# Minibinder design against a reductase from Actinomycetota

Target sequence: MSTSGSLPLQPYEFVDAMAQLPAAISLVTLRDELDDVVTTASSLVSVSLQPALISICTDQASYFNEALAQSPEWAVTVLSATQRHLAGRCSAPGRPSARLLLAEEPHHRGAHSAALIVEQGVVALECRTIQRIQAGDHYVVIAEVITVDYINPAQEPLIRLRRTYRGAIKA

Starting binder sequence: MRLRLEEVYISSYDDDDGNRYYVIYLELSDGTIYLIYIIKKDGKVYLARIRDDVDDDDFEVLAVLN

Predicted complex (target, then binder):
Amino acid sequence: MSTSGSLPLQPYEFVDAMAQLPAAISLVTLRDELDDVVTTASSLVSVSLQPALISICTDQASYFNEALAQSPEWAVTVLSATQRHLAGRCSAPGRPSARLLLAEEPHHRGAHSAALIVEQGVVALECRTIQRIQAGDHYVVIAEVITVDYINPAQEPLIRLRRTYRGAIKA
Amino acid sequence: MRLRLEEVYISSYDDDDGNRYYVIYLELSDGTIYLIYIIKKDGKVYLARIRDDVDDDDFEVLAVLN
Repeated sequence: MSTSGSLPLQPYEFVDAMAQLPAAISLVTLRDELDDVVTTASSLVSVSLQPALISICTDQASYFNEALAQSPEWAVTVLSATQRHLAGRCSAPGRPSARLLLAEEPHHRGAHSAALIVEQGVVALECRTIQRIQAGDHYVVIAEVITVDYINPAQEPLIRLRRTYRGAIKA
Repeated sequence: MRLRLEEVYISSYDDDDGNRYYVIYLELSDGTIYLIYIIKKDGKVYLARIRDDVDDDDFEVLAVLN
């Protein structure tokens, strides 16, 4: 169903349009005191080369957003095509703690952030938040990249396109 | 040594193909955690394990519940 241009934008129209944009799927992790927090993200974007900056977007109402505000160093891991169910579990409303979510996932801690990095991912970045910008019902979080870990760079990355998880296709 | 079921946690999510995944986390007395799935797909309900993901919806069926 298309908009005539004289009608208000319907919520499904924005969601449908954004579904046409392929998104790399990442797992964002942080260590908050003695707690490990994890969420699935589709918003990882390169922002700057010098300094090396990335951005992610967080739901302002999420526990992850609260934890991120208090823990300036964290990790983002680009997931591989083999990890779609991990992505699903880590996006679920009401999901349990990272200890349960990652129980069957080999992982280690990043040397700078102490954040959990899943070992079946493609590449991980340890990051330091430099700015948080409120934008509607989300924050745009801009962060400096501290380290790069090329975990399994030959693995196909996990892609979400038209609301489905998939691997990448060579052009 | 006899292992006891200490705790059960449940969460769920949908994929965009209309499949629903219930994830059951079983925590045993020695701290071991198992993930068991109940998957509603194509009108069937599966009790399943998911250990290694591939490009399609491969899962190990433990039982068909309907």

All structures and outcomes described here were computed from predicted complexes, and none was measured.

## 1. D16N and Y25F

Relative to the starting binder, the first running best, D16N with Y25F was predicted to disfavor complex formation. On binder strand 1, D16 had formed a salt bridge with target R160 and rested against R163, whereas neutral N16 kept no stable contact. On strand 2, Y25 had lain against target P96, L100 and L101, but F25 met H85 and G88 in a different pose. Either the lost charge or the lost hydroxyl could have prompted the shift.

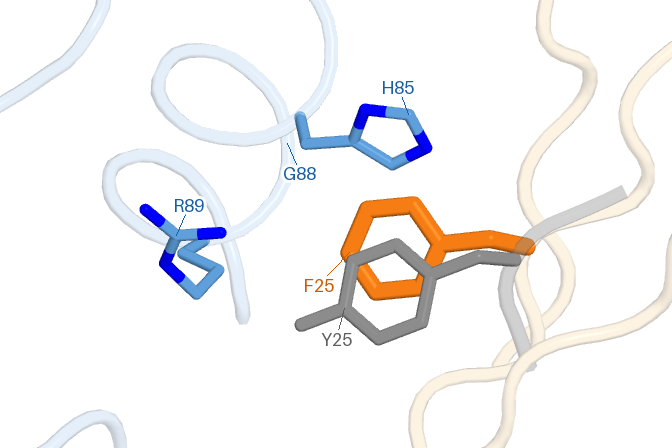
Y25F near target H85, G88 and R89, with the old binder laid onto the new pose (old side chain gray, new orange, target residues blue). Only one of the repeated predictions is pictured each time, with dashes for its possible hydrogen bonds; the text goes by what most predictions agree on, which may be fewer bonds.

## 2. Y25V and Y37E

Carrying Y25V and Y37E, the binder was expected to bind worse than the running best. The small valine only grazed target P96 and L100, leaving the tyrosine's hydrophobic patch poorly covered. On binder strand 3, E37 replaced a hydrogen bond to target R89 with a salt bridge, while binder L35 lost its contact with that arginine. The new charge pair may have been too little to offset the lost packing.

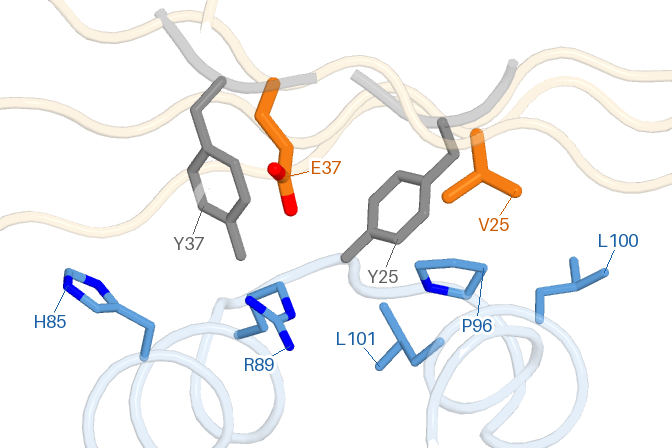
Y25V and Y37E with target H85, R89, P96, L100 and L101.

## 3. S11V and Y13E

The binder bearing S11V and Y13E, both on strand 1, was predicted to stick less well than the running best. V11 settled against target R95, which serine had only brushed. However, Y13 had covered target G88, R89 and A92, and E13 reached only G88. A broad ring probably suited the shallow surface around this helix glycine better than a carboxylate did.

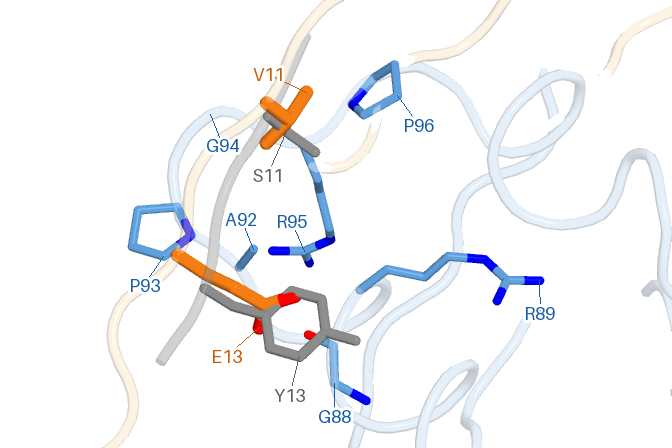
S11V and Y13E with target G88, R89, A92 and R95.

## 4. Y25W and L35Y

Adding Y25W and L35Y was expected to make binding far weaker, and no reliable pose emerged. Binder L35, on strand 3, had fitted against target R89 and E104 and made a backbone hydrogen bond to E104, near the patch covered by Y25. Enlarging both side chains may have overcrowded this region.

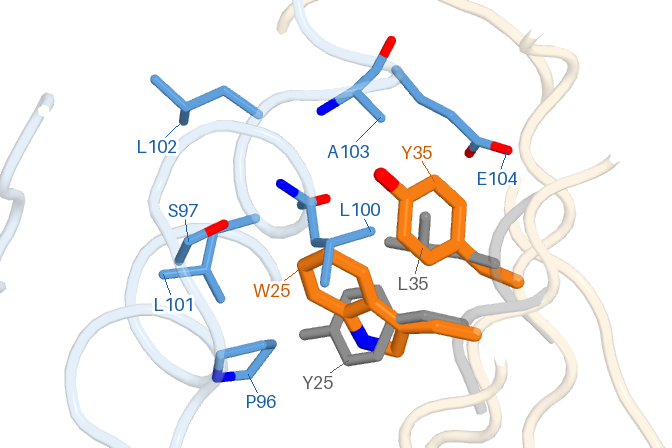
Y25W and L35Y laid onto the earlier pose, near target P96, L100, L101 and E104.

## 5. S11D and E27D

Relative to the running best, S11D with E27D greatly weakened the modelled association, leaving the binder's placement uncertain. Binder S11 had skimmed the target loop from G94 to P96, and E27, on strand 2, had paired with target R99. Aspartate preserves glutamate's charge but is shorter and might not reach the arginine. A charge at position 11 could also have been costly to bury.

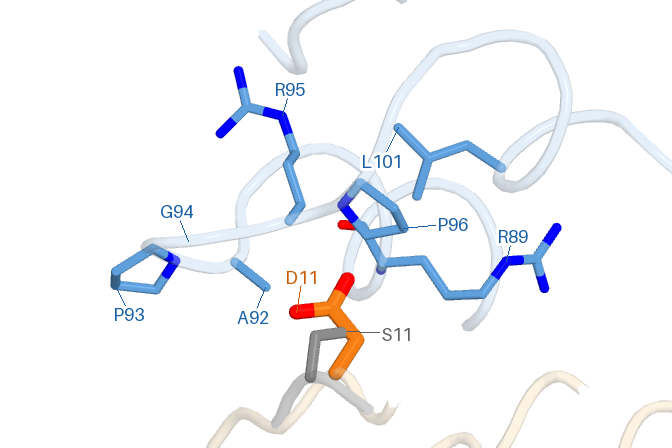
S11D laid onto the earlier pose, near target G94, R95 and P96.

## 6. D16E and D53S

When D16E and D53S were put into the binder, predicted affinity fell sharply, and the complex could not be modelled with confidence. Binder loop residue D53 had made no lasting contact, whereas D16 had paired with target R160. The longer glutamate may have disturbed that geometry, although an effect of serine on the loop could not be excluded.

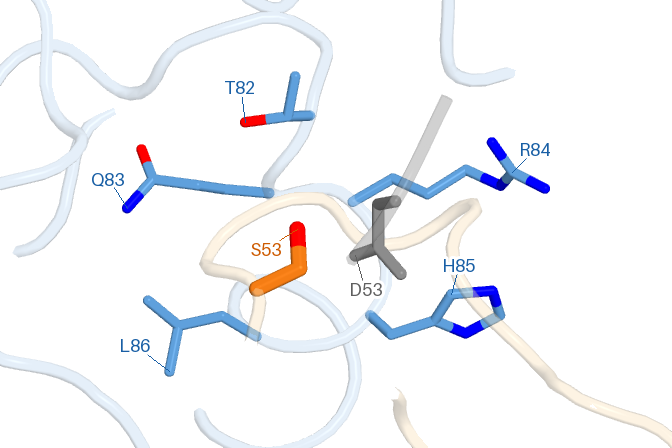
D53S laid onto the earlier pose, near target T82, R84 and H85.

## 7. S11Q and D57N

S11Q with D57N seemed, in the prediction, to disfavor complex formation strongly, and no dependable pose was found. Asparagine removed the charge through which binder loop residue D57 had paired with target R84. Glutamine added bulk where S11 had lightly met the target's G94 to P96 loop. Either was a plausible cause.

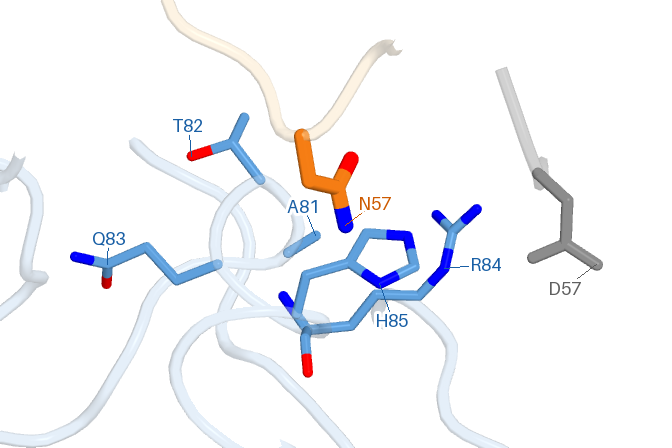
D57N laid onto the earlier pose, near target T82, R84 and H85.

## 8. D52S and D56P

Carrying the loop mutations D52S and D56P, the binder was predicted to bind better, and it became the running best. D52 had lacked a stable partner, but S52 hydrogen-bonded to the backbone of target E104. P56 kept the backbone hydrogen bond that D56 had made to target R84, added one to H85, and nestled against T82 and R84. Proline may have stiffened the loop, while serine removed a negative charge near the target's glutamates.

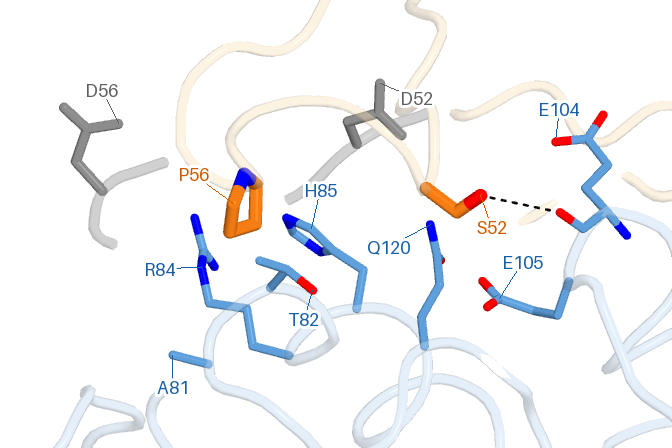
D52S and D56P with target T82, R84, H85 and E104.

## 9. I33M and P56E

The binder bearing I33M and P56E was predicted to stick far worse than the running best, and it adopted a different pose. On binder strand 3, I33 had sat against target R99, L100 and A103, whereas M33 lay at G88 and A92. E56 lost the proline's contacts with target T82, R84 and H85 and merely brushed R95. Exchanging compact side chains for flexible ones may have loosened both anchoring points.

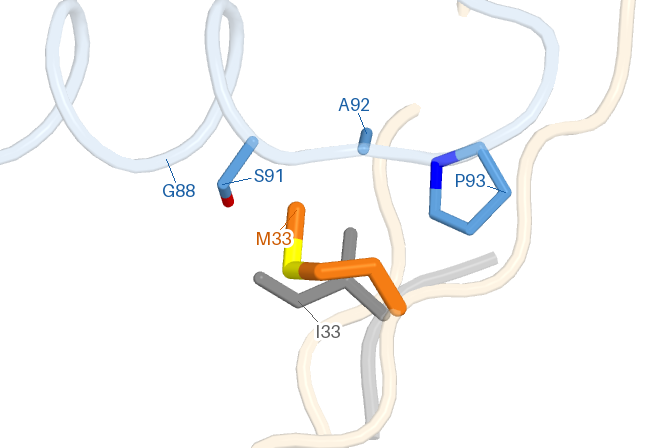
I33M near target G88 and A92, with the old binder laid onto the new pose.

## 10. Y9F and D53G

Adding Y9F and D53G was expected to make binding tighter, and this design became the running best. On binder strand 1, Y9 had leaned on target L100, whereas F9 leaned on P96, a nonpolar partner suited to a ring without a hydroxyl. G53, like D53, scarcely met target Q120, though it also brushed T82. Binder S52 moved its hydrogen bond from the backbone of target E104 to E105, perhaps because glycine let the loop adjust. The two contributions could not be separated.

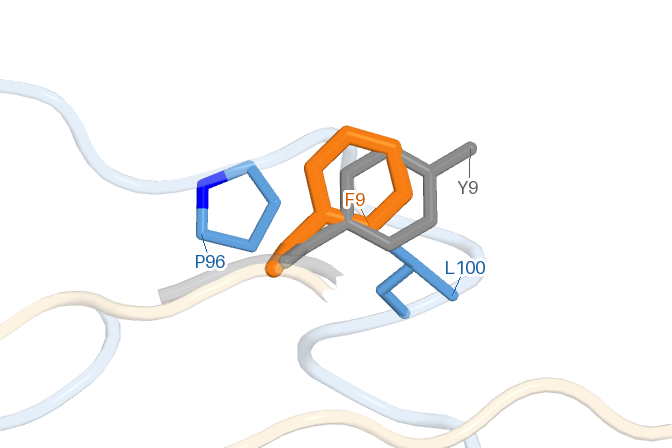
Y9F with target P96 and L100.

## 11. V8A and L35V

Relative to the running best, V8A with L35V weakened the predicted association. Position 8, on binder strand 1, made no stable target contact with either side chain. V35 retained its packing and backbone hydrogen bond at target E104 but no longer reached R89, and binder I33 lost contact with target R99. The shorter side chain at position 35 was the likelier cause.

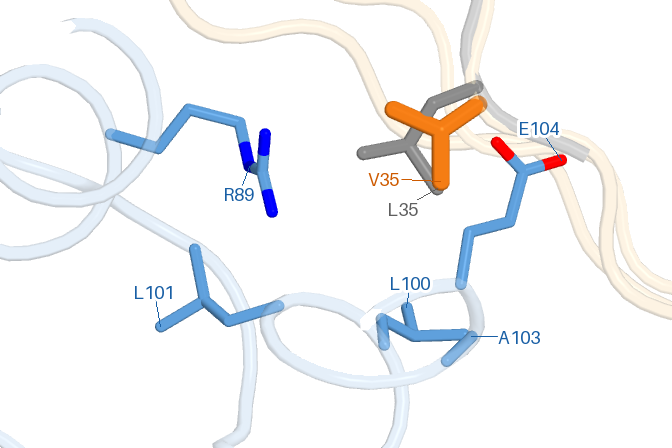
L35V with target R89, L100, A103 and E104.

## 12. E7K and L35V

When E7K and L35V were put into the binder, computed affinity fell. V35 again held target E104 without reaching R89. On binder strand 1, E7 had lacked a stable partner, while K7 brought a positive charge close to target R99. Repulsion may have compounded the lost packing.

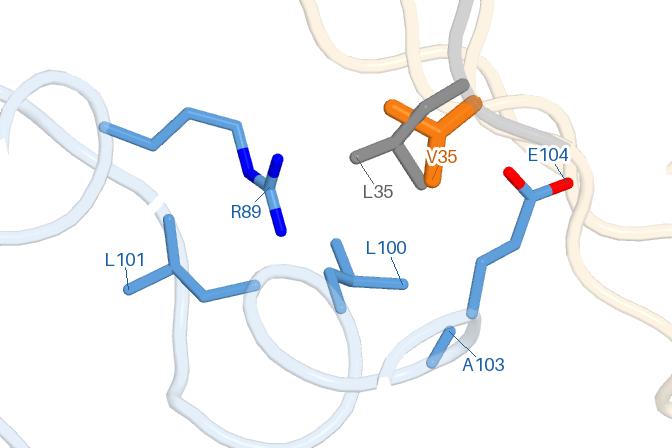
L35V with target R89, L101 and E104.

## 13. E27K and L35V

E27K with L35V was predicted to disfavor complex formation relative to the running best. K27 turned the salt bridge with target R99 into a meeting of like charges, and binder I33 also lost R99. V35 once more fell short of target R89. Its poorer showing with every partner mutation suggested that leucine's reach mattered, although L35V was never tested alone.

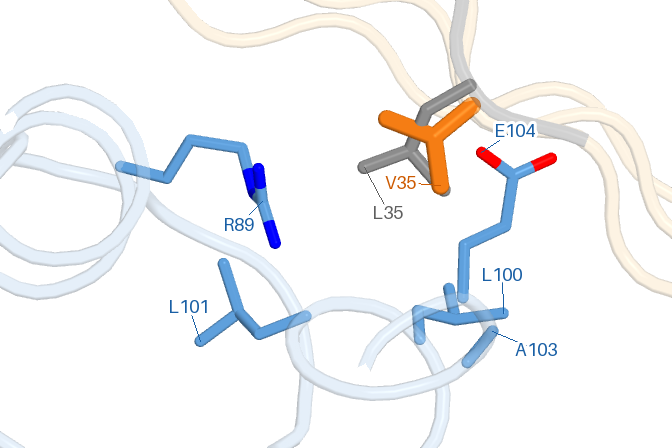
L35V with target R89, L100 and E104.

## 14. S11D and S52P

Carrying S11D and S52P, the binder was expected to bind worse than the running best. D11 pressed against target P96, placing a carboxylate beside a nonpolar ring. P52 touched target P106 but, lacking serine's hydroxyl, gave up the hydrogen bond to E105. The added packing apparently did not compensate.

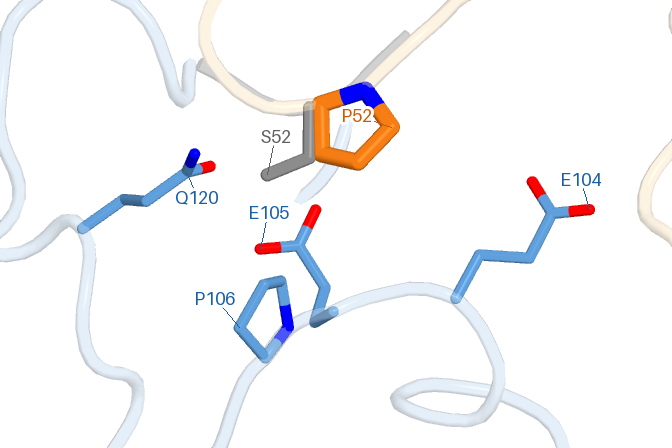
S52P with target E104, E105 and P106.

## 15. L35Y and P56D

The binder bearing L35Y and P56D was predicted to stick far worse than the running best, with no trustworthy pose. P56D removed the ring that had rested on target T82 and R84. Since the starting binder had docked with D56, suspicion fell more on Y35, which also featured in design 4 and may have been too bulky between target R89 and E104.

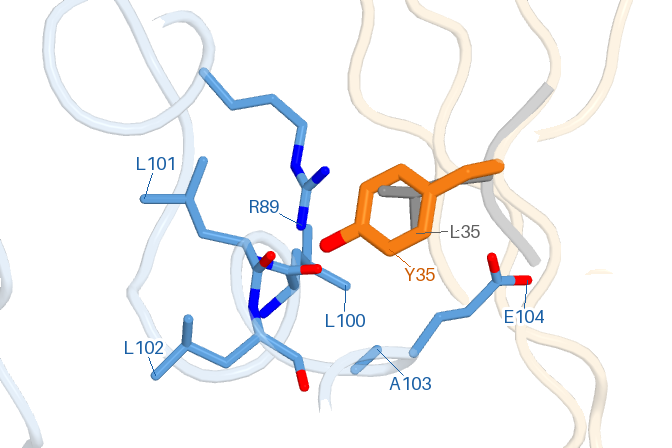
L35Y laid onto the earlier pose, near target R89, L100 and E104.

## 16. E7K and Y21N

Adding E7K and Y21N was expected to make binding tighter, and both were carried into the running best. K7 made no stable contact and, unlike in design 12, showed no close approach to target R99. On binder strand 2, N21 only grazed target H85, against which Y21 had packed.

The gains appeared elsewhere. Binder D15 formed a salt bridge with target R84, D16 hydrogen-bonded to the backbone of target Y165, and binder D17 paired backbone to backbone with target R163. In exchange, D16 lost its salt bridge to R160 and its packing on R163, and binder P56 lost its hydrogen bond to target H85. The smaller residue at position 21 may have allowed this rearrangement, but neither mutation's own contacts explained the result.

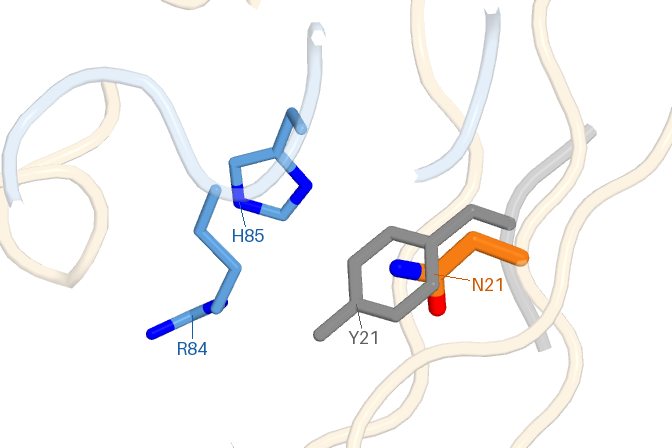
Y21N with target R84 and H85.

## 17. F9A and D16S

Relative to the running best, F9A with D16S greatly weakened the computed association, and the pose became unreliable. Alanine removed the ring that by then spanned target P96 and L100. Serine shortened and neutralized binder D16, which had rested on target T164 and bonded to the Y165 backbone. Either loss could have unseated strand 1.

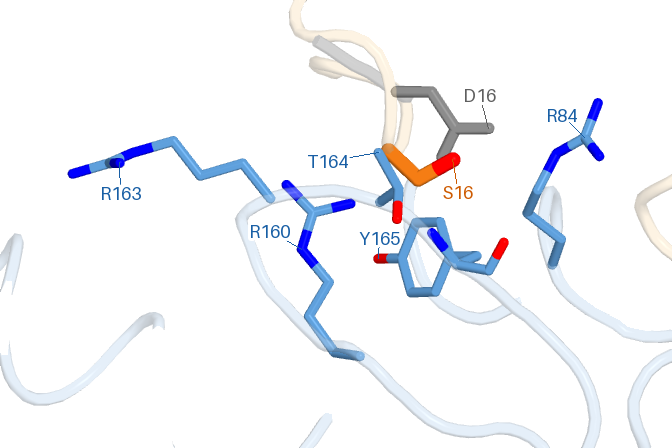
D16S laid onto the earlier pose, near target R163, T164 and Y165.

## What the predictions favored

Design 16 was the best overall, carrying E7K, Y9F, Y21N, D52S, D53G and D56P. It had a confidently modelled interface and was predicted to bind far better than the starting binder.

Final binder sequence: MRLRLEKVFISSYDDDDGNRNYVIYLELSDGTIYLIYIIKKDGKVYLARIRSGVDPDDFEVLAVLN

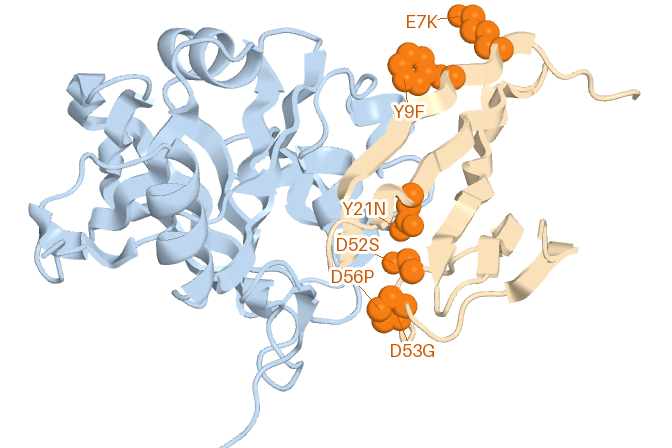
The final complex, with the target pale blue, the binder pale orange and side chains that differ from the start shown as orange spheres.

Because mutations came in pairs, the preferences at individual positions remained inferences. The predictions favored hydrophobic coverage of the target surface from P96 to A103, supplied by binder F9, Y25 and I33. Around target H85, G88 and R89, they favored an aromatic ring at binder position 13 and leucine at 35, supported by V23, Y37 and I50.

Around this core, the favored design matched charges, placing binder E27 at target R99, D15 and D57 at target R84, and R49 at target E104. Binder D16 and D17 engaged the target backbone from R163 to Y165. In the binder's later loop, the predictions favored a small hydrogen-bond donor at 52, glycine at 53 and proline at 56, while positions 7 and 21 accepted lysine and asparagine.

The changes to avoid, all found in designs predicted to bind worse, were shrinking the rings at binder positions 9, 13 or 25, enlarging 25, making 35 smaller or larger, and placing lysine at 27 opposite target R99. The predictions likewise favored leaving binder S11, D16, E27, I33 and D57 unchanged, even where a substitution looked conservative.